The target is YdaF, a ribosomal N-acetyltransferase from Actinomycetota. Its site combines exposed strand edges with loops bearing aromatic and charged side chains. A 71-residue minibinder lays its sheet across one part of this site and threads its C-terminal tail along the strand edges.

Target sequence: MLEPRQLSPGITMRLLRSGDEQAMAAAYVRNREYLSPWEPVRPDEYFTEAGQRADLMRRLAAEKASEGCSFGLFANDALVGRFNVASIVRGPFQSAGLGYWVDGGYAGRGLASAAVQEIVSTAHDQLGLHRIEASTLLHNAGSQRVLAKAGFQQIGMAPKYLHIAGRWQDHNLYQVILHNHL

Starting binder: MTYDEVLDWVRDRGYEILAVLKSRAGNRQFLEIRANKGGRLHKLFFFSDEKGQFSLYKASESDPADVSGFH

Backbone model:
Amino acid sequence: MLEPRQLSPGITMRLLRSGDEQAMAAAYVRNREYLSPWEPVRPDEYFTEAGQRADLMRRLAAEKASEGCSFGLFANDALVGRFNVASIVRGPFQSAGLGYWVDGGYAGRGLASAAVQEIVSTAHDQLGLHRIEASTLLHNAGSQRVLAKAGFQQIGMAPKYLHIAGRWQDHNLYQVILHNHL
Amino acid sequence: MTYDEVLDWVRDRGYEILAVLKSRAGNRQFLEIRANKGGRLHKLFFFSDEKGQFSLYKASESDPADVSGFH
């Protein structure tokens, strides 16, 4: 079981749980314009409590199936960041993907770096993963630095890789290799 | 399947290949193919036996936000 921890003064990192959908909806509404250049286009329902409840239930089901771990950063009751370990594939892969964002009002405080480093440690020590994969838009220097600080190495560039902000965009591809045991 | 046969197999099923991530452990090779089908992102996982013959291990559909870091 992954335990909550203080990432910095006033900021708790923990797994999302049932009941968090209110804080999730508020965070997405608050950050809608800030996040739009960096995320897929979302339907209006996504920015409601009901839409976030649907997303949260899917995340919790994946967690119950050992296919993902979805974390939030909390300042008191407010969600100020999301960090998703998703698509956990076992067997000969022992791999997962990583996606994340931090609230615009909390940017520039080293929170993304601290949270990603914590996830890398958790993936190694508690999830037993061999590899975590991530990608960034080519112009997202901040996220590229976050990944580099956490030990990710660039392994390539994929043209028109993901549909972000209404179009297919190029991404730098990264991975971090953790353990080599099966 | 050989590596080239994997790519043909994937394309023959209507996938547009976006990226191929390769790794190796001993005599075995591992592929994660990320592909577009019907405007949606898919991940196809293959691994080889010791003779280099690949088979499909798992296929899944992904949310783009779960594989992209921001900010």

Every structure and effect here comes from computational prediction, and none has been measured. Each mutant is compared with the parent sequence, meaning the best design so far, and swaps always refer to binder positions.

Is predicted binding better after F47L+G69L, or not? Binder Phe47 rests on target Pro92, while Gly69 in the tail makes backbone hydrogen bonds to target Ser135 and Ser143. Not better; it is about the same, and the parent stays. Leu47 still meets Pro92, and Leu69 reaches target Leu98, Tyr100 and Leu147, but the added packing brings the pair no net gain.

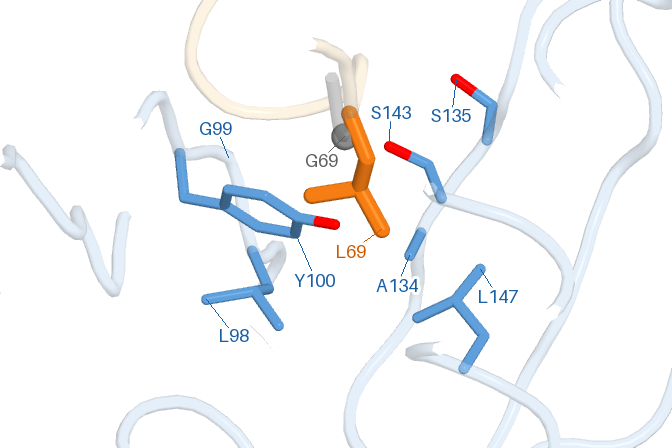
G69L is shown near target Leu98, Tyr100, Ser135 and Leu147, with the old residue in gray, the new one in orange and the target in blue. The close-ups each come from a single predicted structure, whose polar contacts are dashed; the description keeps to bonds found in a majority of the models.

Is L18A+F70Q predicted to be a stronger binder than the parent sequence, or a weaker one? Binder Leu18 touches target Tyr161, and binder Phe70 lies among target Trp38, Tyr100 and Trp101. A stronger one, and both swaps carry forward. Ala18 still reaches Tyr161. Gln70 stays against the tryptophans and adds hydrogen bonds to target Glu39 and the Trp38 backbone, suggesting that this aromatic pocket welcomes a polar group.

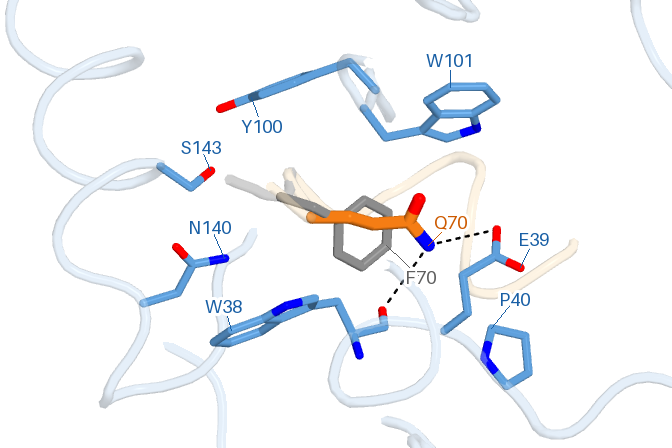
F70Q is shown with target Trp38, Glu39, Tyr100 and Trp101.

How does modelled binding respond to F45K+A65Y? In the binder's third strand, Phe45 covers target Val89 and Phe93, while tail residue Ala65 only grazes the loop around target Pro40. It is impaired, so the pair is dropped. Tyr65 packs along that loop, and Lys45 hydrogen-bonds to target Ser95. However, the lysine puts positive charge on a hydrophobic patch near target Arg131, a plausible cost.

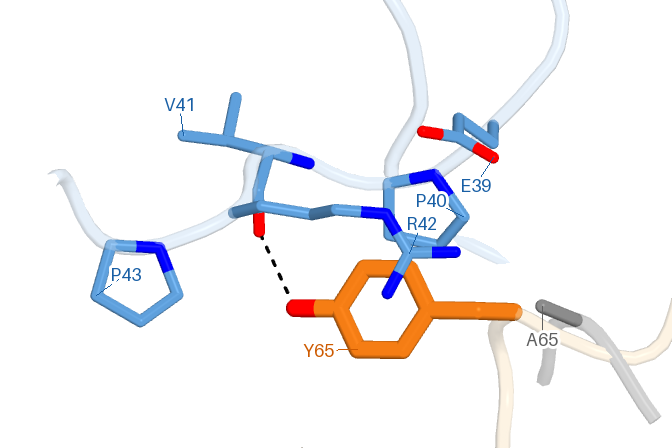
A65Y is shown beside target Glu39, Pro40, Val41 and Arg42.

What is the predicted effect of L41E+D66L? Binder Leu41 sits against target Tyr161 and Leu162, and the tail's Asp66 forms a salt bridge with target Arg59 and a hydrogen bond with target Asn84. Strongly negative, and the parent stays. The mutant cannot be placed reliably, so its contacts are unknown. Charging a hydrophobic contact and removing a salt bridge could each be responsible.

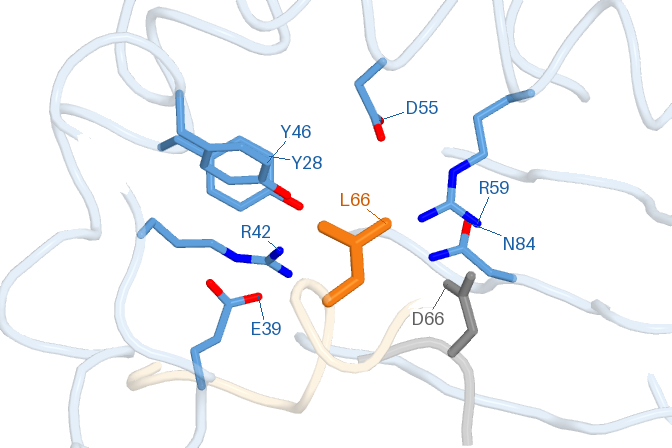
D66L is laid onto the earlier design's pose, near target Arg42, Asp55, Arg59 and Asn84.

Does R34S improve predicted binding, or not? Arg34, in the binder's second strand, pairs with target Glu133 and both packs against and hydrogen-bonds to target Tyr161. It does, and this becomes the parent sequence. Ser34 keeps touching Tyr161 but gives up the salt bridge. The contacts do not readily explain the gain; perhaps arginine is an awkwardly large fit here.

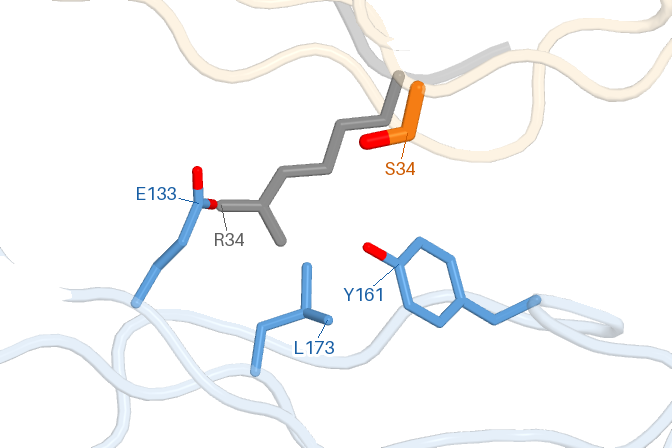
R34S is shown with target Glu133, Tyr161 and Leu173.

Should we expect a stronger or a weaker binder from E32P+N36G? Binder Glu32 forms a salt bridge with target Arg131, and binder Asn36 contacts target Trp168 and the Tyr161 backbone. A far weaker one is predicted, and neither swap is kept. Pro32 touches target Phe93 but cannot bridge to Arg131, and Gly36 hardly reaches Trp168. Proline and glycine both suit strands poorly, so the second strand itself may suffer.

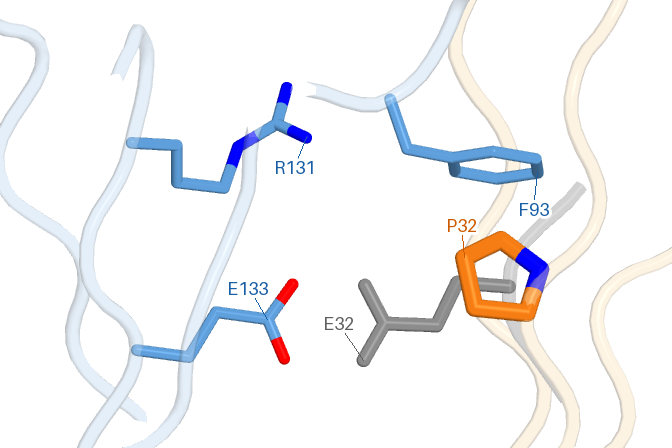
E32P is shown with target Phe93, Arg131 and Glu133.

What happens to computed binding with A18L, which restores leucine where the first strand's Ala18 meets target Tyr161? It is essentially unchanged, so alanine stays. Leucine touches the same tyrosine, and its extra bulk seems unnecessary. This hints that F70Q drove the earlier gain, although the parent has since acquired Ser34.

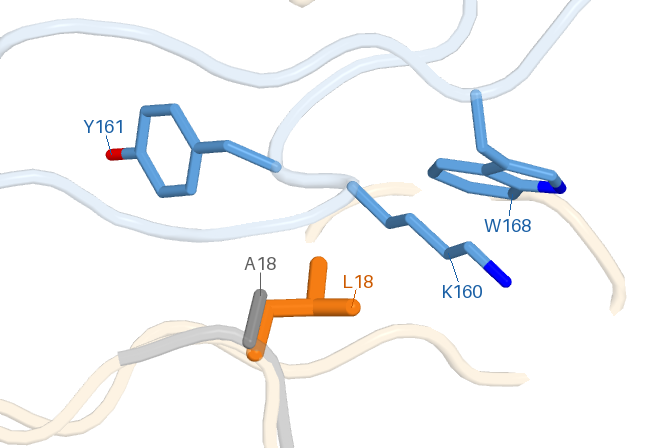
A18L is shown with target Lys160, Tyr161 and Trp168.

What is the modelled effect of F47V+S62V? Binder Phe47 leans on target Pro92, and binder Ser62 hydrogen-bonds to target Ser87. Positive, and both swaps join the parent sequence. Val47 now meets target Phe93, Val62 only brushes Ser87, and binder Asp63 gains a salt bridge with target Arg59. Valine's preference for strands may help at position 47, but neither swap is tested alone.

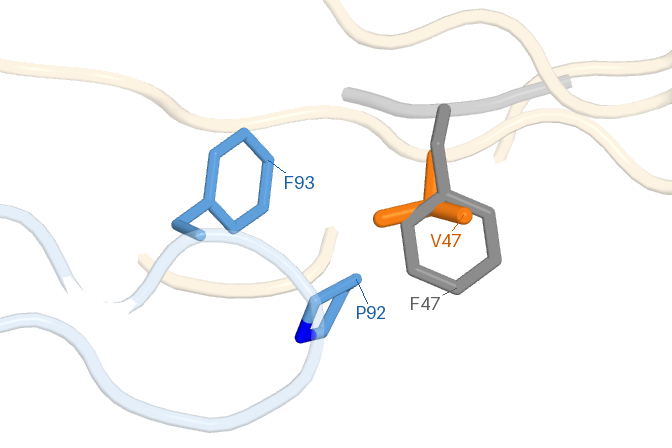
F47V is shown against target Pro92 and Phe93.

Is predicted binding better after E32N? Binder Glu32 lies between the attraction of target Arg131 and the repulsion of target Glu133. No, it is worse, and glutamate stays. Asn32 removes the repulsion and hydrogen-bonds to Glu133, but loses the salt bridge. That bridge seems worth the nearby like charge, which also fits the proline mutant.

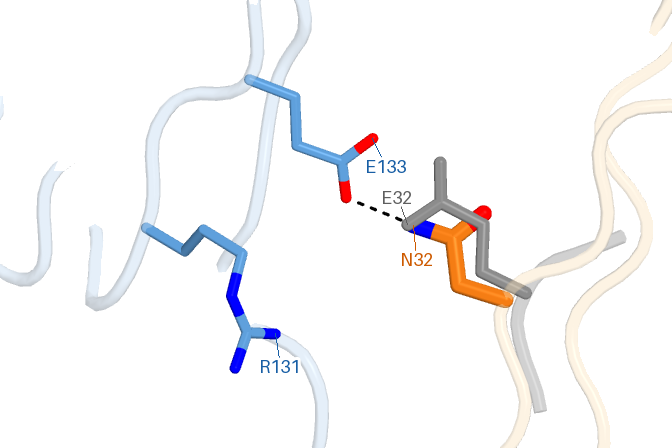
E32N is shown with target Arg131 and Glu133.

Which describes A18G+F45M in the prediction, stronger or weaker? Binder Ala18 touches target Tyr161, and binder Phe45 covers target Val89 and Phe93. Weaker, so the parent is retained. Met45 keeps the same partners, while Gly18 loses the tyrosine. That lost contact, a more flexible strand or the missing aromatic ring could account for the decline.

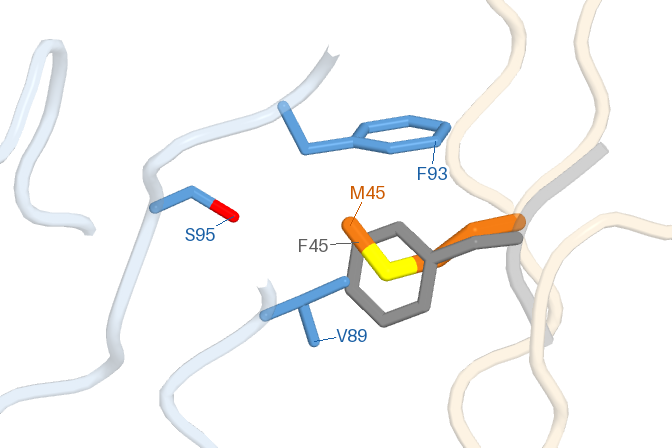
F45M is shown with target Val89, Phe93 and Ser95.

How does modelled binding fare with F30L, where the second strand's Phe30 presses on target Pro92 and Phe93? It improves, and the swap is kept. Leu30 touches the same residues, and binder His71 gains contact with target Trp38. The local contacts offer no clear explanation, though a smaller hydrophobic side chain may fit this loop more comfortably.

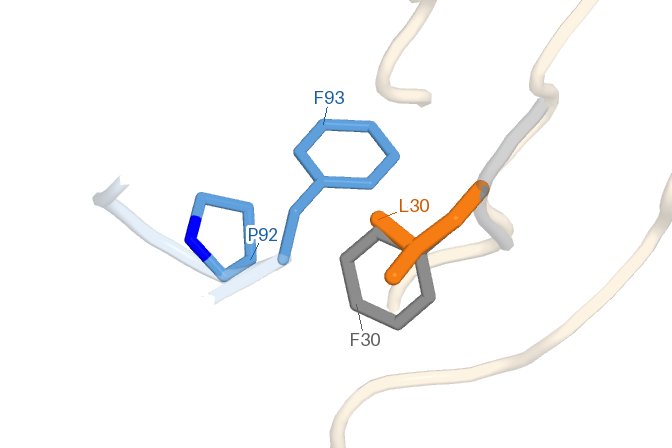
F30L is shown against target Pro92 and Phe93.

What effect is expected from L41F+S60L? Binder Leu41 contacts target Leu162, while Ser60 in the binder's fourth strand has no consistent partner. A positive one, and both swaps carry forward. Phe41 spans target Tyr161 and Leu162, and Leu60 settles against target Ser87. Broader packing probably helps, though either swap could supply the benefit.

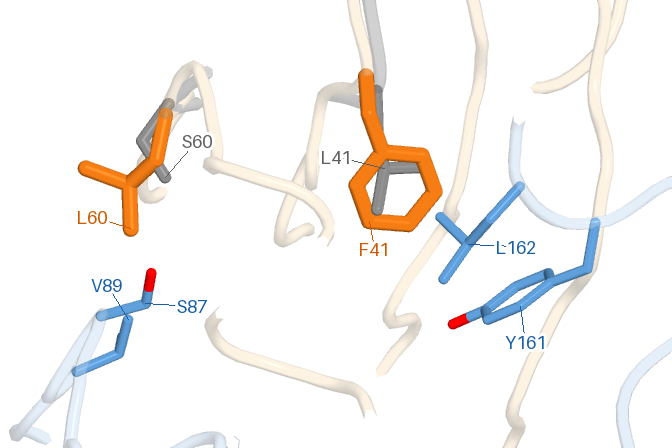
L41F+S60L is shown with target Ser87, Val89, Tyr161 and Leu162.

Is computed binding better after F45L+Q70N, or not? Binder Phe45 lies on target Val89 and Phe93, and binder Gln70 hydrogen-bonds to target Glu39 from within the aromatic pocket. Not better; it is about level, and the parent stays. Leu45 preserves the hydrophobic contacts. Asn70 loses the Glu39 bond but finds the backbone of target Trp38, so both swaps appear to conserve enough of the chemistry.

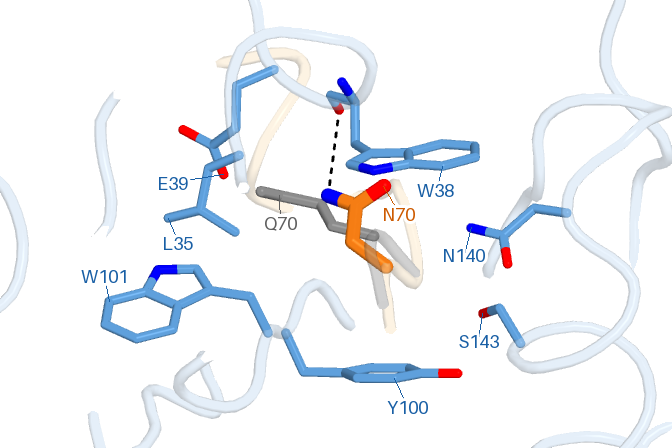
Q70N is shown with target Trp38, Glu39, Tyr100 and Trp101.

Does Q70S make a stronger or a weaker binder in the model? Besides bonding to target Glu39, binder Gln70 nestles against target Trp38, Tyr100 and Trp101. Neither; predicted binding is equivalent, and glutamine remains. Ser70 packs less but keeps the Glu39 bond and the backbone pairing with Tyr100. Polarity seems to matter more here than size.

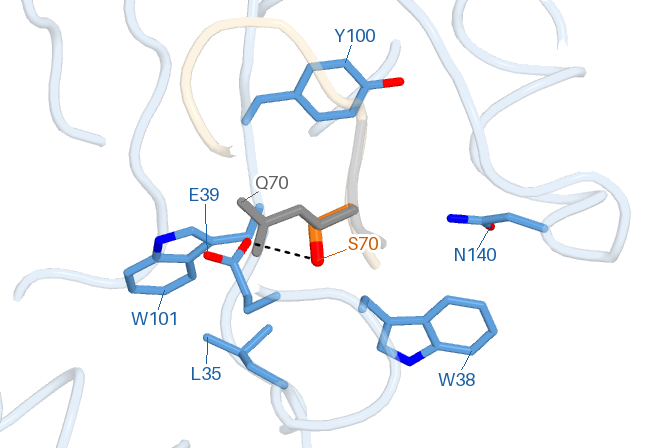
Q70S is shown with target Trp38, Glu39, Tyr100 and Trp101.

What becomes of predicted binding with P64D+D66F? In the tail, Pro64 sits against target Pro40 and Leu162, while Asp66 engages target Arg59 and Asn84. It is impaired, and the pair is set aside. The pose shifts so that Asp64 takes over Arg59 and Phe66 takes over Pro40 and Leu162. Binder Asp63 loses its bridge to target Arg42, and some tail backbone bonds disappear, suggesting that the exchange disturbs the tail's alignment.

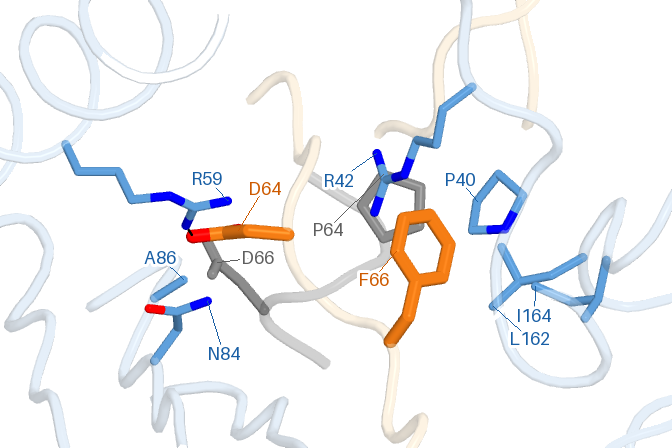
P64D+D66F is shown with the old binder laid onto the new pose, near target Pro40, Arg59, Asn84 and Leu162.

The best design overall is L18A+F30L+R34S+L41F+F47V+S60L+S62V+F70Q. It ranks far above the start, and its interface is predicted with confidence.

Final binder: MTYDEVLDWVRDRGYEIAAVLKSRAGNRQLLEISANKGGRFHKLFFVSDEKGQFSLYKALEVDPADVSGQH

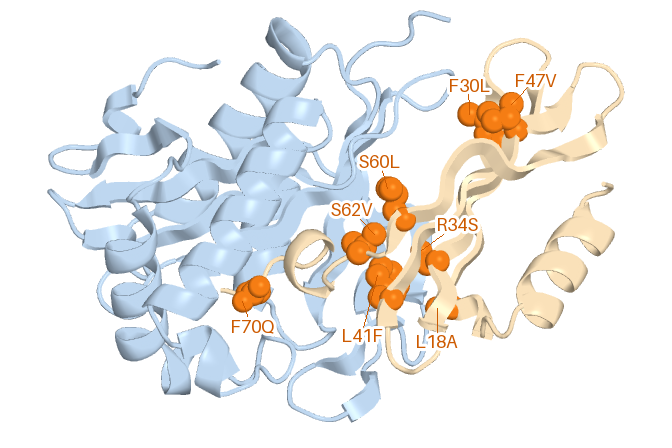
The final complex is shown with the target in pale blue, the binder in pale orange and side chains that differ from the start as orange spheres.

The predictions favor a binder whose tail, from position 66 to 71, pairs its backbone with the target's strands around Leu98 to Val102 and at Ser135. Binder Pro64 and Asp66 are best left in place, with the acids at 63 and 66 facing the target's arginines. Position 70 appears to suit a polar side chain, whether glutamine, asparagine or serine, and glycine is enough at 69.

On the binder's sheet, the predictions favor hydrophobic cover for the target loop from Val89 to Phe93, supplied by Leu30, Val47, Tyr57 and phenylalanine or leucine at 45. Around target Tyr161, small residues serve at binder positions 18 and 34, alongside an aromatic Phe41. Binder Glu32 should keep its partner, target Arg131. The lower-ranked mutants, most of them paired swaps, caution against charges at 41 or 45, glycine or proline in the contacting strands, and losing the acid at 32 or 66.